The target is a TetR/AcrR family transcriptional regulator from Lapidilactobacillus.

Target sequence: MPKTTFLNLSDARRREIDQLLVETFYDTPASQVKVATIVAKMGMSRGAFYKYFENIDDAFHYTLGQNAKVIRHDILYSIDDSDDNFFDGIENYLRWCTRLSRNSYYWQRLSLLTRSTAELAYREVQAIDVSSDFVKQVIAVIRKNQLNIDSDDEMISFLYFMLEMIISSLNDYIVNHWTTEQLLRDFGYRRKWLITNLEN

Starting minibinder sequence: MTIEEEFKEAVSNLKEDQMKSLGETAKEYMKENGIKSPSQLTKDDVIEIYTKLVNENKLPESYFDIAMDYAGEDLEGVQEFFKSIV

Backbone model:
Amino acid sequence: MPKTTFLNLSDARRREIDQLLVETFYDTPASQVKVATIVAKMGMSRGAFYKYFENIDDAFHYTLGQNAKVIRHDILYSIDDSDDNFFDGIENYLRWCTRLSRNSYYWQRLSLLTRSTAELAYREVQAIDVSSDFVKQVIAVIRKNQLNIDSDDEMISFLYFMLEMIISSLNDYIVNHWTTEQLLRDFGYRRKWLITNLEN
Amino acid sequence: MTIEEEFKEAVSNLKEDQMKSLGETAKEYMKENGIKSPSQLTKDDVIEIYTKLVNENKLPESYFDIAMDYAGEDLEGVQEFFKSIV
Repeated sequence: MPKTTFLNLSDARRREIDQLLVETFYDTPASQVKVATIVAKMGMSRGAFYKYFENIDDAFHYTLGQNAKVIRHDILYSIDDSDDNFFDGIENYLRWCTRLSRNSYYWQRLSLLTRSTAELAYREVQAIDVSSDFVKQVIAVIRKNQLNIDSDDEMISFLYFMLEMIISSLNDYIVNHWTTEQLLRDFGYRRKWLITNLEN
Repeated sequence: MTIEEEFKEAVSNLKEDQMKSLGETAKEYMKENGIKSPSQLTKDDVIEIYTKLVNENKLPESYFDIAMDYAGEDLEGVQEFFKSIV
């Protein structure tokens, strides 16, 4: 994991490094990435790189974890912003993703995350903070739509299931070169299945 | 969409309370850092302003990314946006 020297950077400097790491990994397998490439992009020495990260694999897993957090945050944000219809929140997020410029930072995040889902850690490493007021607001939206979710443990499991479903849908969109219409049609089937089974 | 079009669409979709929070956060940041006009904001200043709002869950991370992409192409365009809201 990242070293304390990296974690103590200013928000501006850390976010600058985050972006350069995404630019490095989004289209290149981590096994093919060299420290020389990273330090050249960042305008830093090889010694400075090792003050931040143990090795390339450490930098890659950090980058992947941060991108998972960003994407999860925005999915949850879209659900919260949905006028109490969390399926509309998800659909709006998916549609928005299909409109992104292919050279945008956010598109690079999506490309990295969808390609690397097998490397995502256990729930404990990527935990949703259910004590957060933001997460509680999102859960309240979901409960207005989902009558058959009985316990907090079941709700947490449902949140992870939905996040995984969305990432899988985006992966299919990217890898299979789907149109927006194909993506939303496929999501519509999944939405239908969930509504039928969760409401009754 | 182009990067400029993404930024303009994102701005057009901001809710009234989000626009107010962004203006207030930018004003406070400028005062704390001795910045007299949005035309003096650097890319690093824009990063700090947006990071604060994202950390407070007032904006999605996507707005940070979109602002950063546009600031990379046209920092003056971002400065003009801030001029309209501070």

Nothing here has been measured: all structures and effects on binding are computational predictions.

## Candidate 1: D44S

D44, in the binder's third helix, lies close to the similarly charged E16 of the target. For predicted binding, D44S is beneficial. The serine makes no steady contact, while binder I47 now rests against E16. Relief of repulsion between the two carboxylates is the likely reason, and this candidate becomes the reference, the best design so far.

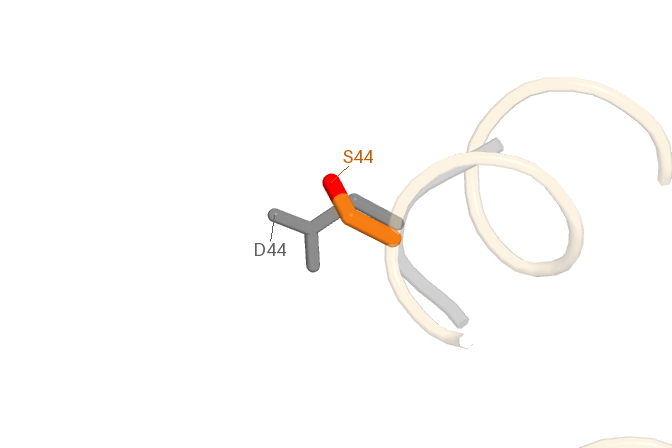
The D44S site, with the old side chain in gray and the new in orange; target residues, blue in other close-ups, are too distant to appear. In every panel, a dashed line is a polar contact in that particular model; the discussion ignores those that don't recur across predictions.

## Candidate 2: E6D and Y63Q

E6, in the binder's first helix, touches target S101 and hydrogen-bonds to its backbone; Y63, in the fourth, has no steady target contact. It would seem that E6D with Y63Q leaves predicted affinity higher. D6 keeps the backbone bond and adds one to the S101 side chain, while Q63 remains out of contact. The backbones of binder M1 and T2 also bond to S101, and binder I3 meets target N103. The shorter aspartate may let the N-terminus settle against this loop, but neither mutation is isolated. Both enter the reference.

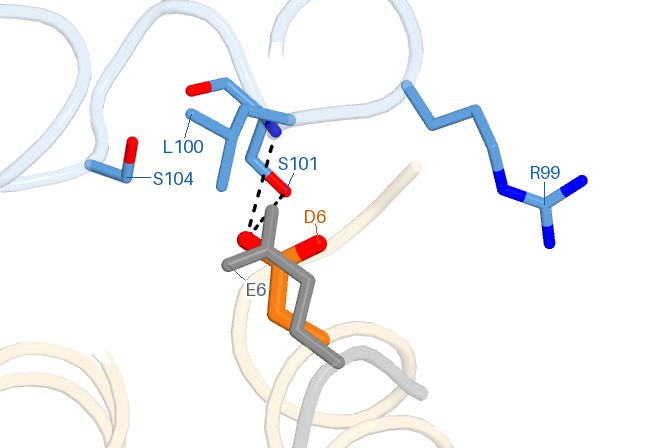
E6D beside target R99, L100, S101 and S104.

## Candidate 3: P60K and M68V

P60, in the loop before the binder's fourth helix, lies against target Y77, and M68, within that helix, against target Q19. With P60K and M68V, computed affinity is seemingly about that of the reference. K60 retains the Y77 contact, V68 only grazes Q19, and binder S62 gains a hydrogen bond to target D74. Small gains and losses may cancel, and neither mutation is kept.

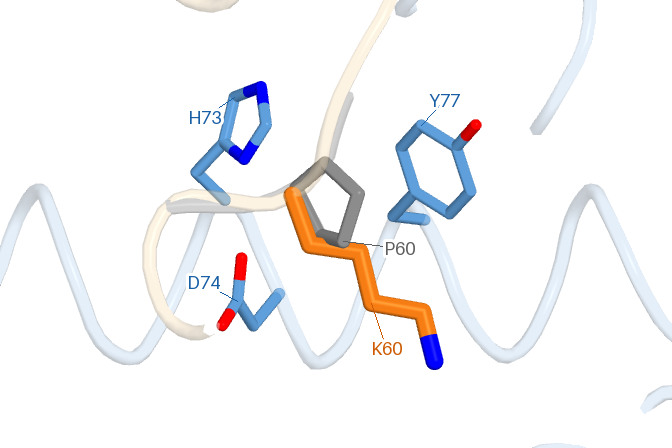
P60K beside target H73, D74 and Y77.

## Candidate 4: P60V and D69G

P60V alters the same proline beside target Y77. D69G removes a fourth-helix side chain that touches target S104 and Y105 and hydrogen-bonds to the Y105 backbone. Modelled target engagement is greatly reduced relative to the reference. V60 contacts target D74 as well as Y77, while G69 scarcely reaches Y105. Glycine may both forfeit an anchor and loosen the helix, although the valine could also be responsible. The pair is discarded.

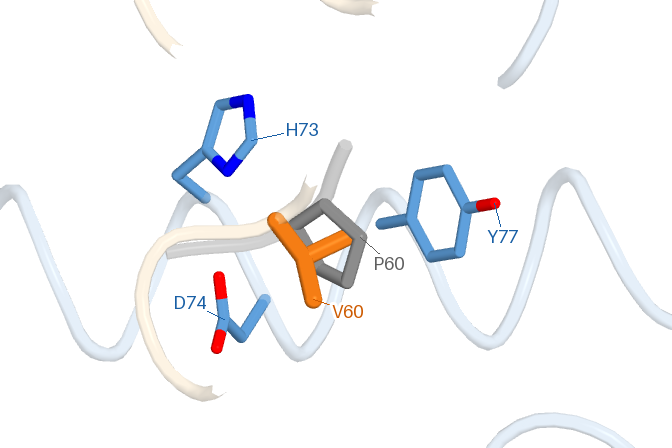
P60V beside target H73, D74 and Y77.

## Candidate 5: Q18L and P60L

Both original residues engage target Y77: Q18, in the binder's second helix, by a hydrogen bond, and P60 by packing. The double leucine variant is predicted to bind much worse and is not retained. L18 hardly meets Y77, and L60 touches both Y77 and target D74. The lost hydrogen bond may be costly, as may a branched hydrophobic group beside D74, a feature shared with the previous candidate.

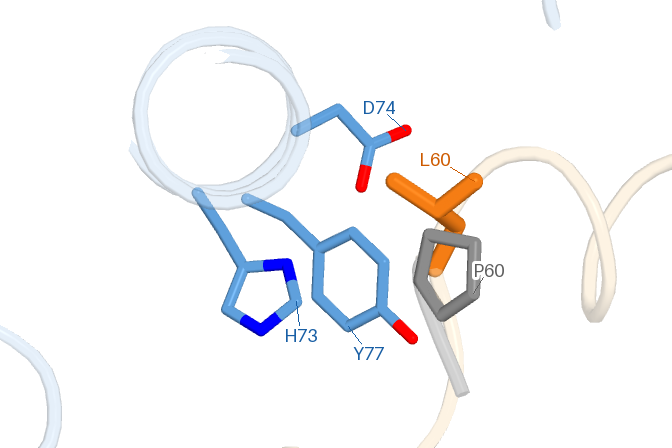
P60L beside target H73, D74 and Y77.

## Candidate 6: I47K

I47, in the binder's third helix, sits against target A12 and E16. For predicted binding, I47K is harmful. The lysine keeps the A12 contact and forms a salt bridge with E16, but binder D65 loses its packing against target R109, as does binder D69 against target S104 and Y105. Accommodating the new ion pair may shift the binder at the expense of its fourth helix. Isoleucine stays.

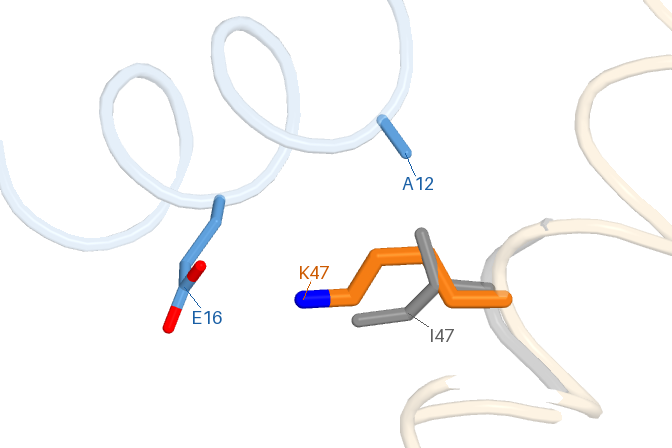
I47K beside target A12 and E16.

## Candidate 7: D6E and E61F

D6E restores the original glutamate where binder D6 bonds to target S101. E61F replaces a fourth-helix residue that forms a salt bridge with target R15, touches target V70, H73 and D74, and bonds to D74 through its backbone. The pair appears to leave computed affinity far lower, and is rejected. The variant cannot be placed reliably on the target, so its contacts are unknown. Because earlier designs accommodate E6, suspicion falls on the bulky phenylalanine, which cannot form the salt bridge, though it is not tested alone.

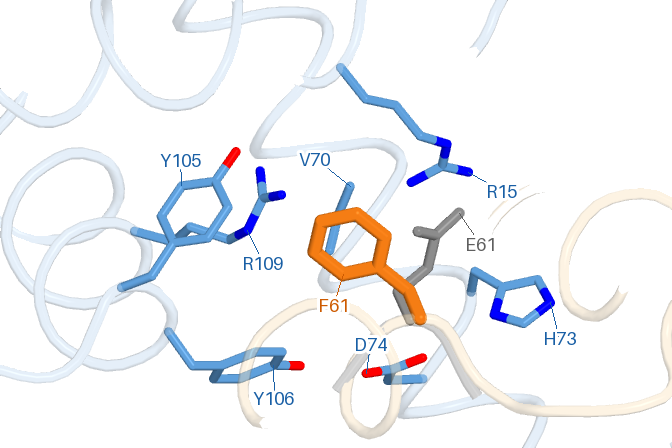
E61F, with the variant laid onto the earlier design's pose, among target R15, V70, H73, D74, Y105, Y106 and R109.

## Candidate 8: F64V

F64, in the binder's fourth helix, leans on target R15. Compared with the reference, the F64V variant has higher predicted affinity. Valine preserves the R15 contact, and binder S44 gains a hydrogen bond to target E16. However, binder T2 and D6 each lose a bond to target S101, binder T51 loses its packing against R15, and binder E48 approaches the like-charged target D11. The smaller side chain may fit better around R15, but these mixed changes offer no clear explanation. F64V joins the reference.

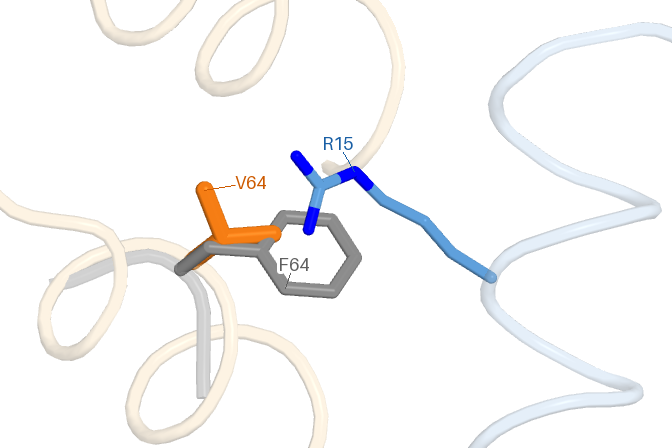
F64V beside target R15.

## Candidate 9: E48A

E48, in the binder's third helix, touches target A12 and hydrogen-bonds to its backbone, while lying near target D11. With E48A, modelled engagement is comparable to that of the reference. Alanine only brushes A12, so relief from repulsion may be offset by the lost bond and packing. The mutation is not adopted.

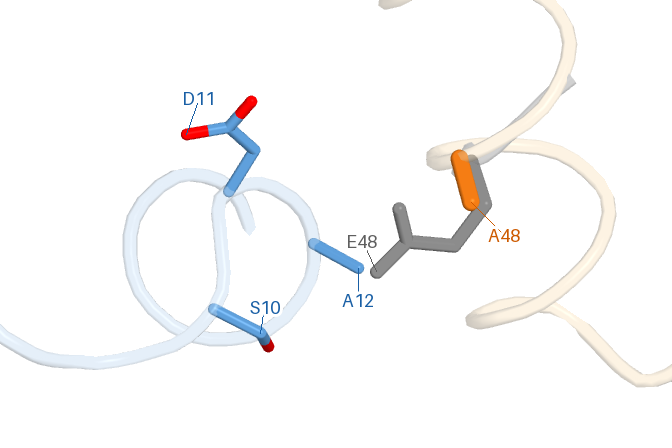
E48A beside target S10, D11 and A12.

## Candidate 10: E48D and D65E

E48D shortens the same acid near target D11 and A12. D65E lengthens a fourth-helix acid that contacts target Y105 and Y106 and forms a salt bridge with target R109. This variant is expected to bind about as well as the reference. D48 makes only glancing contact with D11 and A12, while E65 keeps Y105 and the salt bridge but leaves Y106. Binder S44 also loses its bond to target E16. Both sites seem to tolerate either acid, and the reference stands.

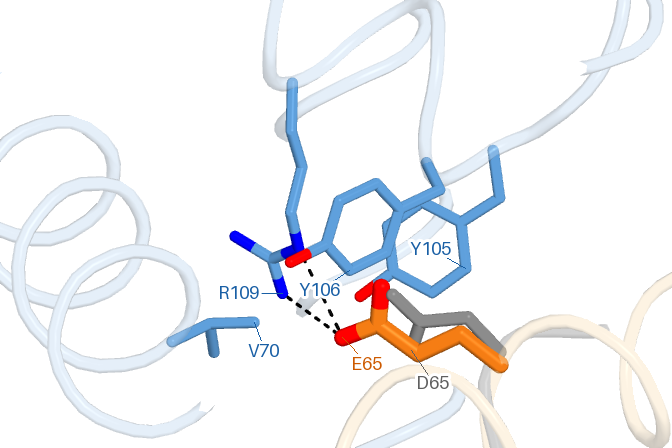
D65E beside target V70, Y105, Y106 and R109.

## Candidate 11: S62E

S62, in the binder's fourth helix, nestles against target W96 and Y106, with its backbone hydrogen-bonded to target D74. For predicted binding, S62E is severely harmful. These contacts persist, but the new carboxylate lies close to D74, and binder M68 loses contact with target Y105. A larger, negative side chain is probably ill suited to a site bounded by an acid and aromatic rings. Serine is retained.

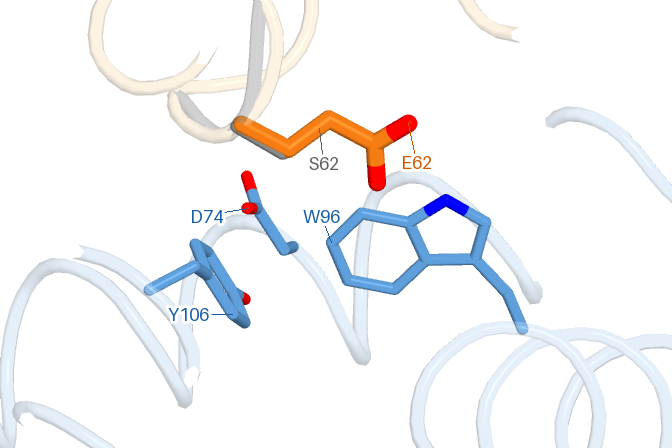
S62E beside target D74, W96 and Y106.

## Candidate 12: E9Q

E9, in the binder's first helix, forms a salt bridge with target R99. It would seem that E9Q leaves predicted affinity about where it was. The neutral glutamine has no persistent partner, which suggests that the bridge contributes little, as is common for ion pairs exposed to water. The reference keeps E9.

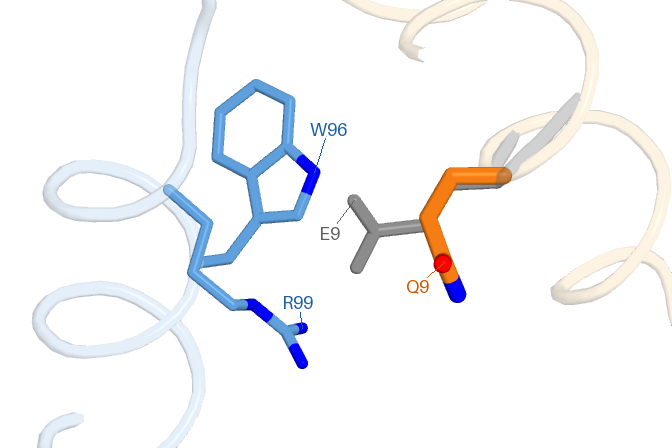
E9Q beside target W96 and R99.

## Candidate 13: D6L

In the current reference, binder D6 touches target S101 and bonds to its backbone. The computed affinity of the D6L variant is seemingly much the same. Leucine lies against target L100 instead, so a hydrophobic contact may substitute for the polar one. Hydrogen bonding from this side chain thus appears dispensable, although D6 remains in the reference.

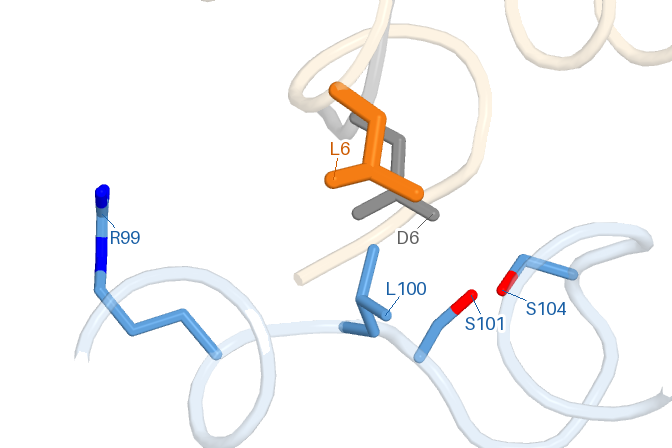
D6L beside target R99, L100, S101 and S104.

## Candidate 14: K15N

K15, in a binder loop, forms a salt bridge with target D81. Modelled engagement with K15N is comparable to that of the reference. Asparagine makes no lasting contact, implying that this ion pair also adds little. The mutation is not carried forward.

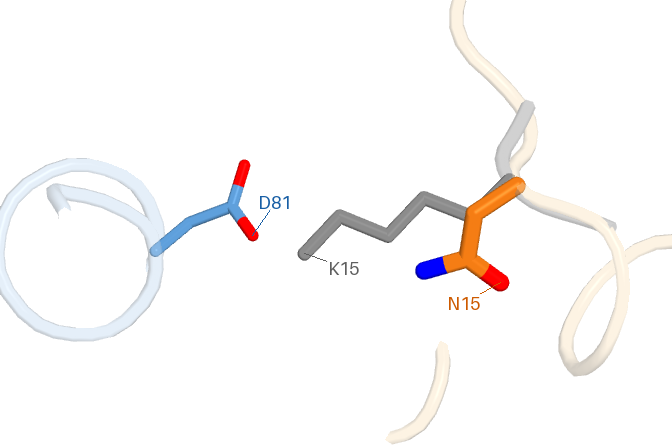
K15N beside target D81.

## Candidate 15: K58M and D65I

Binder loop residue K58 only skims target Y77, whereas binder D65 contacts target Y105 and Y106 and pairs with target R109. With K58M and D65I, the design is predicted to bind about the same. M58 remains marginal, and I65 lies against all three partners without the salt bridge. Binder I66 gains contact with target W96, while binder S44 and D69 lose hydrogen bonds to target E16 and Q19, respectively. Added nonpolar packing may compensate for the polar losses. Neither mutation is kept.

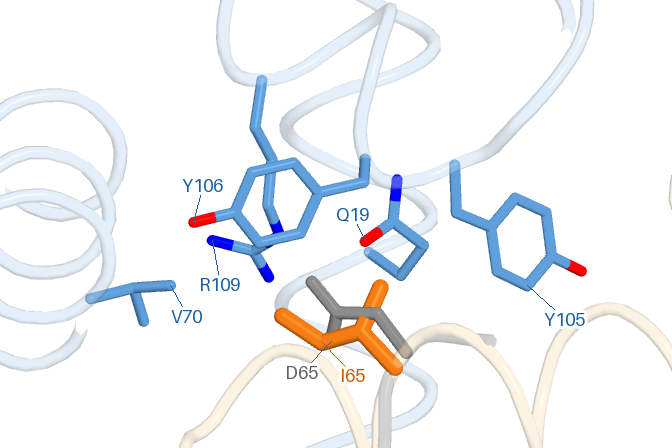
D65I beside target Q19, V70, Y105, Y106 and R109.

## The resulting design

The best design is candidate 8, which carries E6D, D44S, Y63Q and F64V. It is predicted to bind far better than the starting design, and its interface is modelled with confidence.

Final sequence: MTIEEDFKEAVSNLKEDQMKSLGETAKEYMKENGIKSPSQLTKSDVIEIYTKLVNENKLPESQVDIAMDYAGEDLEGVQEFFKSIV

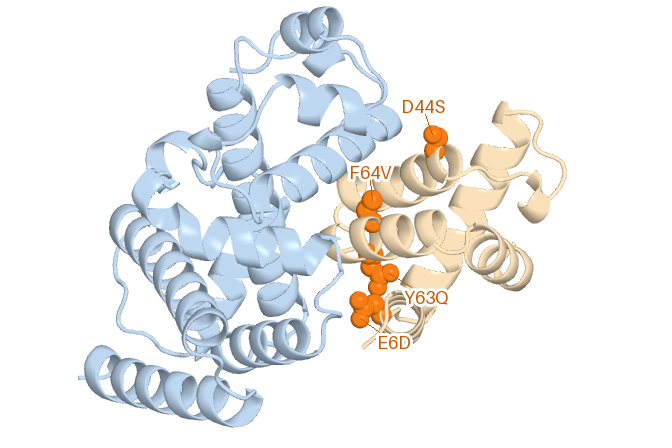
The final complex, with the target in pale blue, the binder in pale orange and side chains that differ from the start as orange spheres.

The predictions favor an interface centred on the binder's fourth helix. Glutamate at 61 pairs with target R15, a small neutral residue at 62 fits beside target D74, W96 and Y106, and valine at 64 suits R15 better than phenylalanine. Binder D69, which holds target Y105, and binder Q18 and P60, which meet target Y77, appear worth preserving, although the evidence for them, as for E61, comes from paired mutations. In the third helix, the predictions favor isoleucine over lysine at 47 and neutral serine over aspartate at 44, both near target E16.

Binder positions 6, 9, 15, 48 and 65 appear more permissive, and a salt bridge alone is a poor guide to predicted affinity. The predictions argue against acids at 44 and 62 and, less certainly, against phenylalanine at 61, glycine at 69, leucine at 18 and branched hydrophobic residues at 60.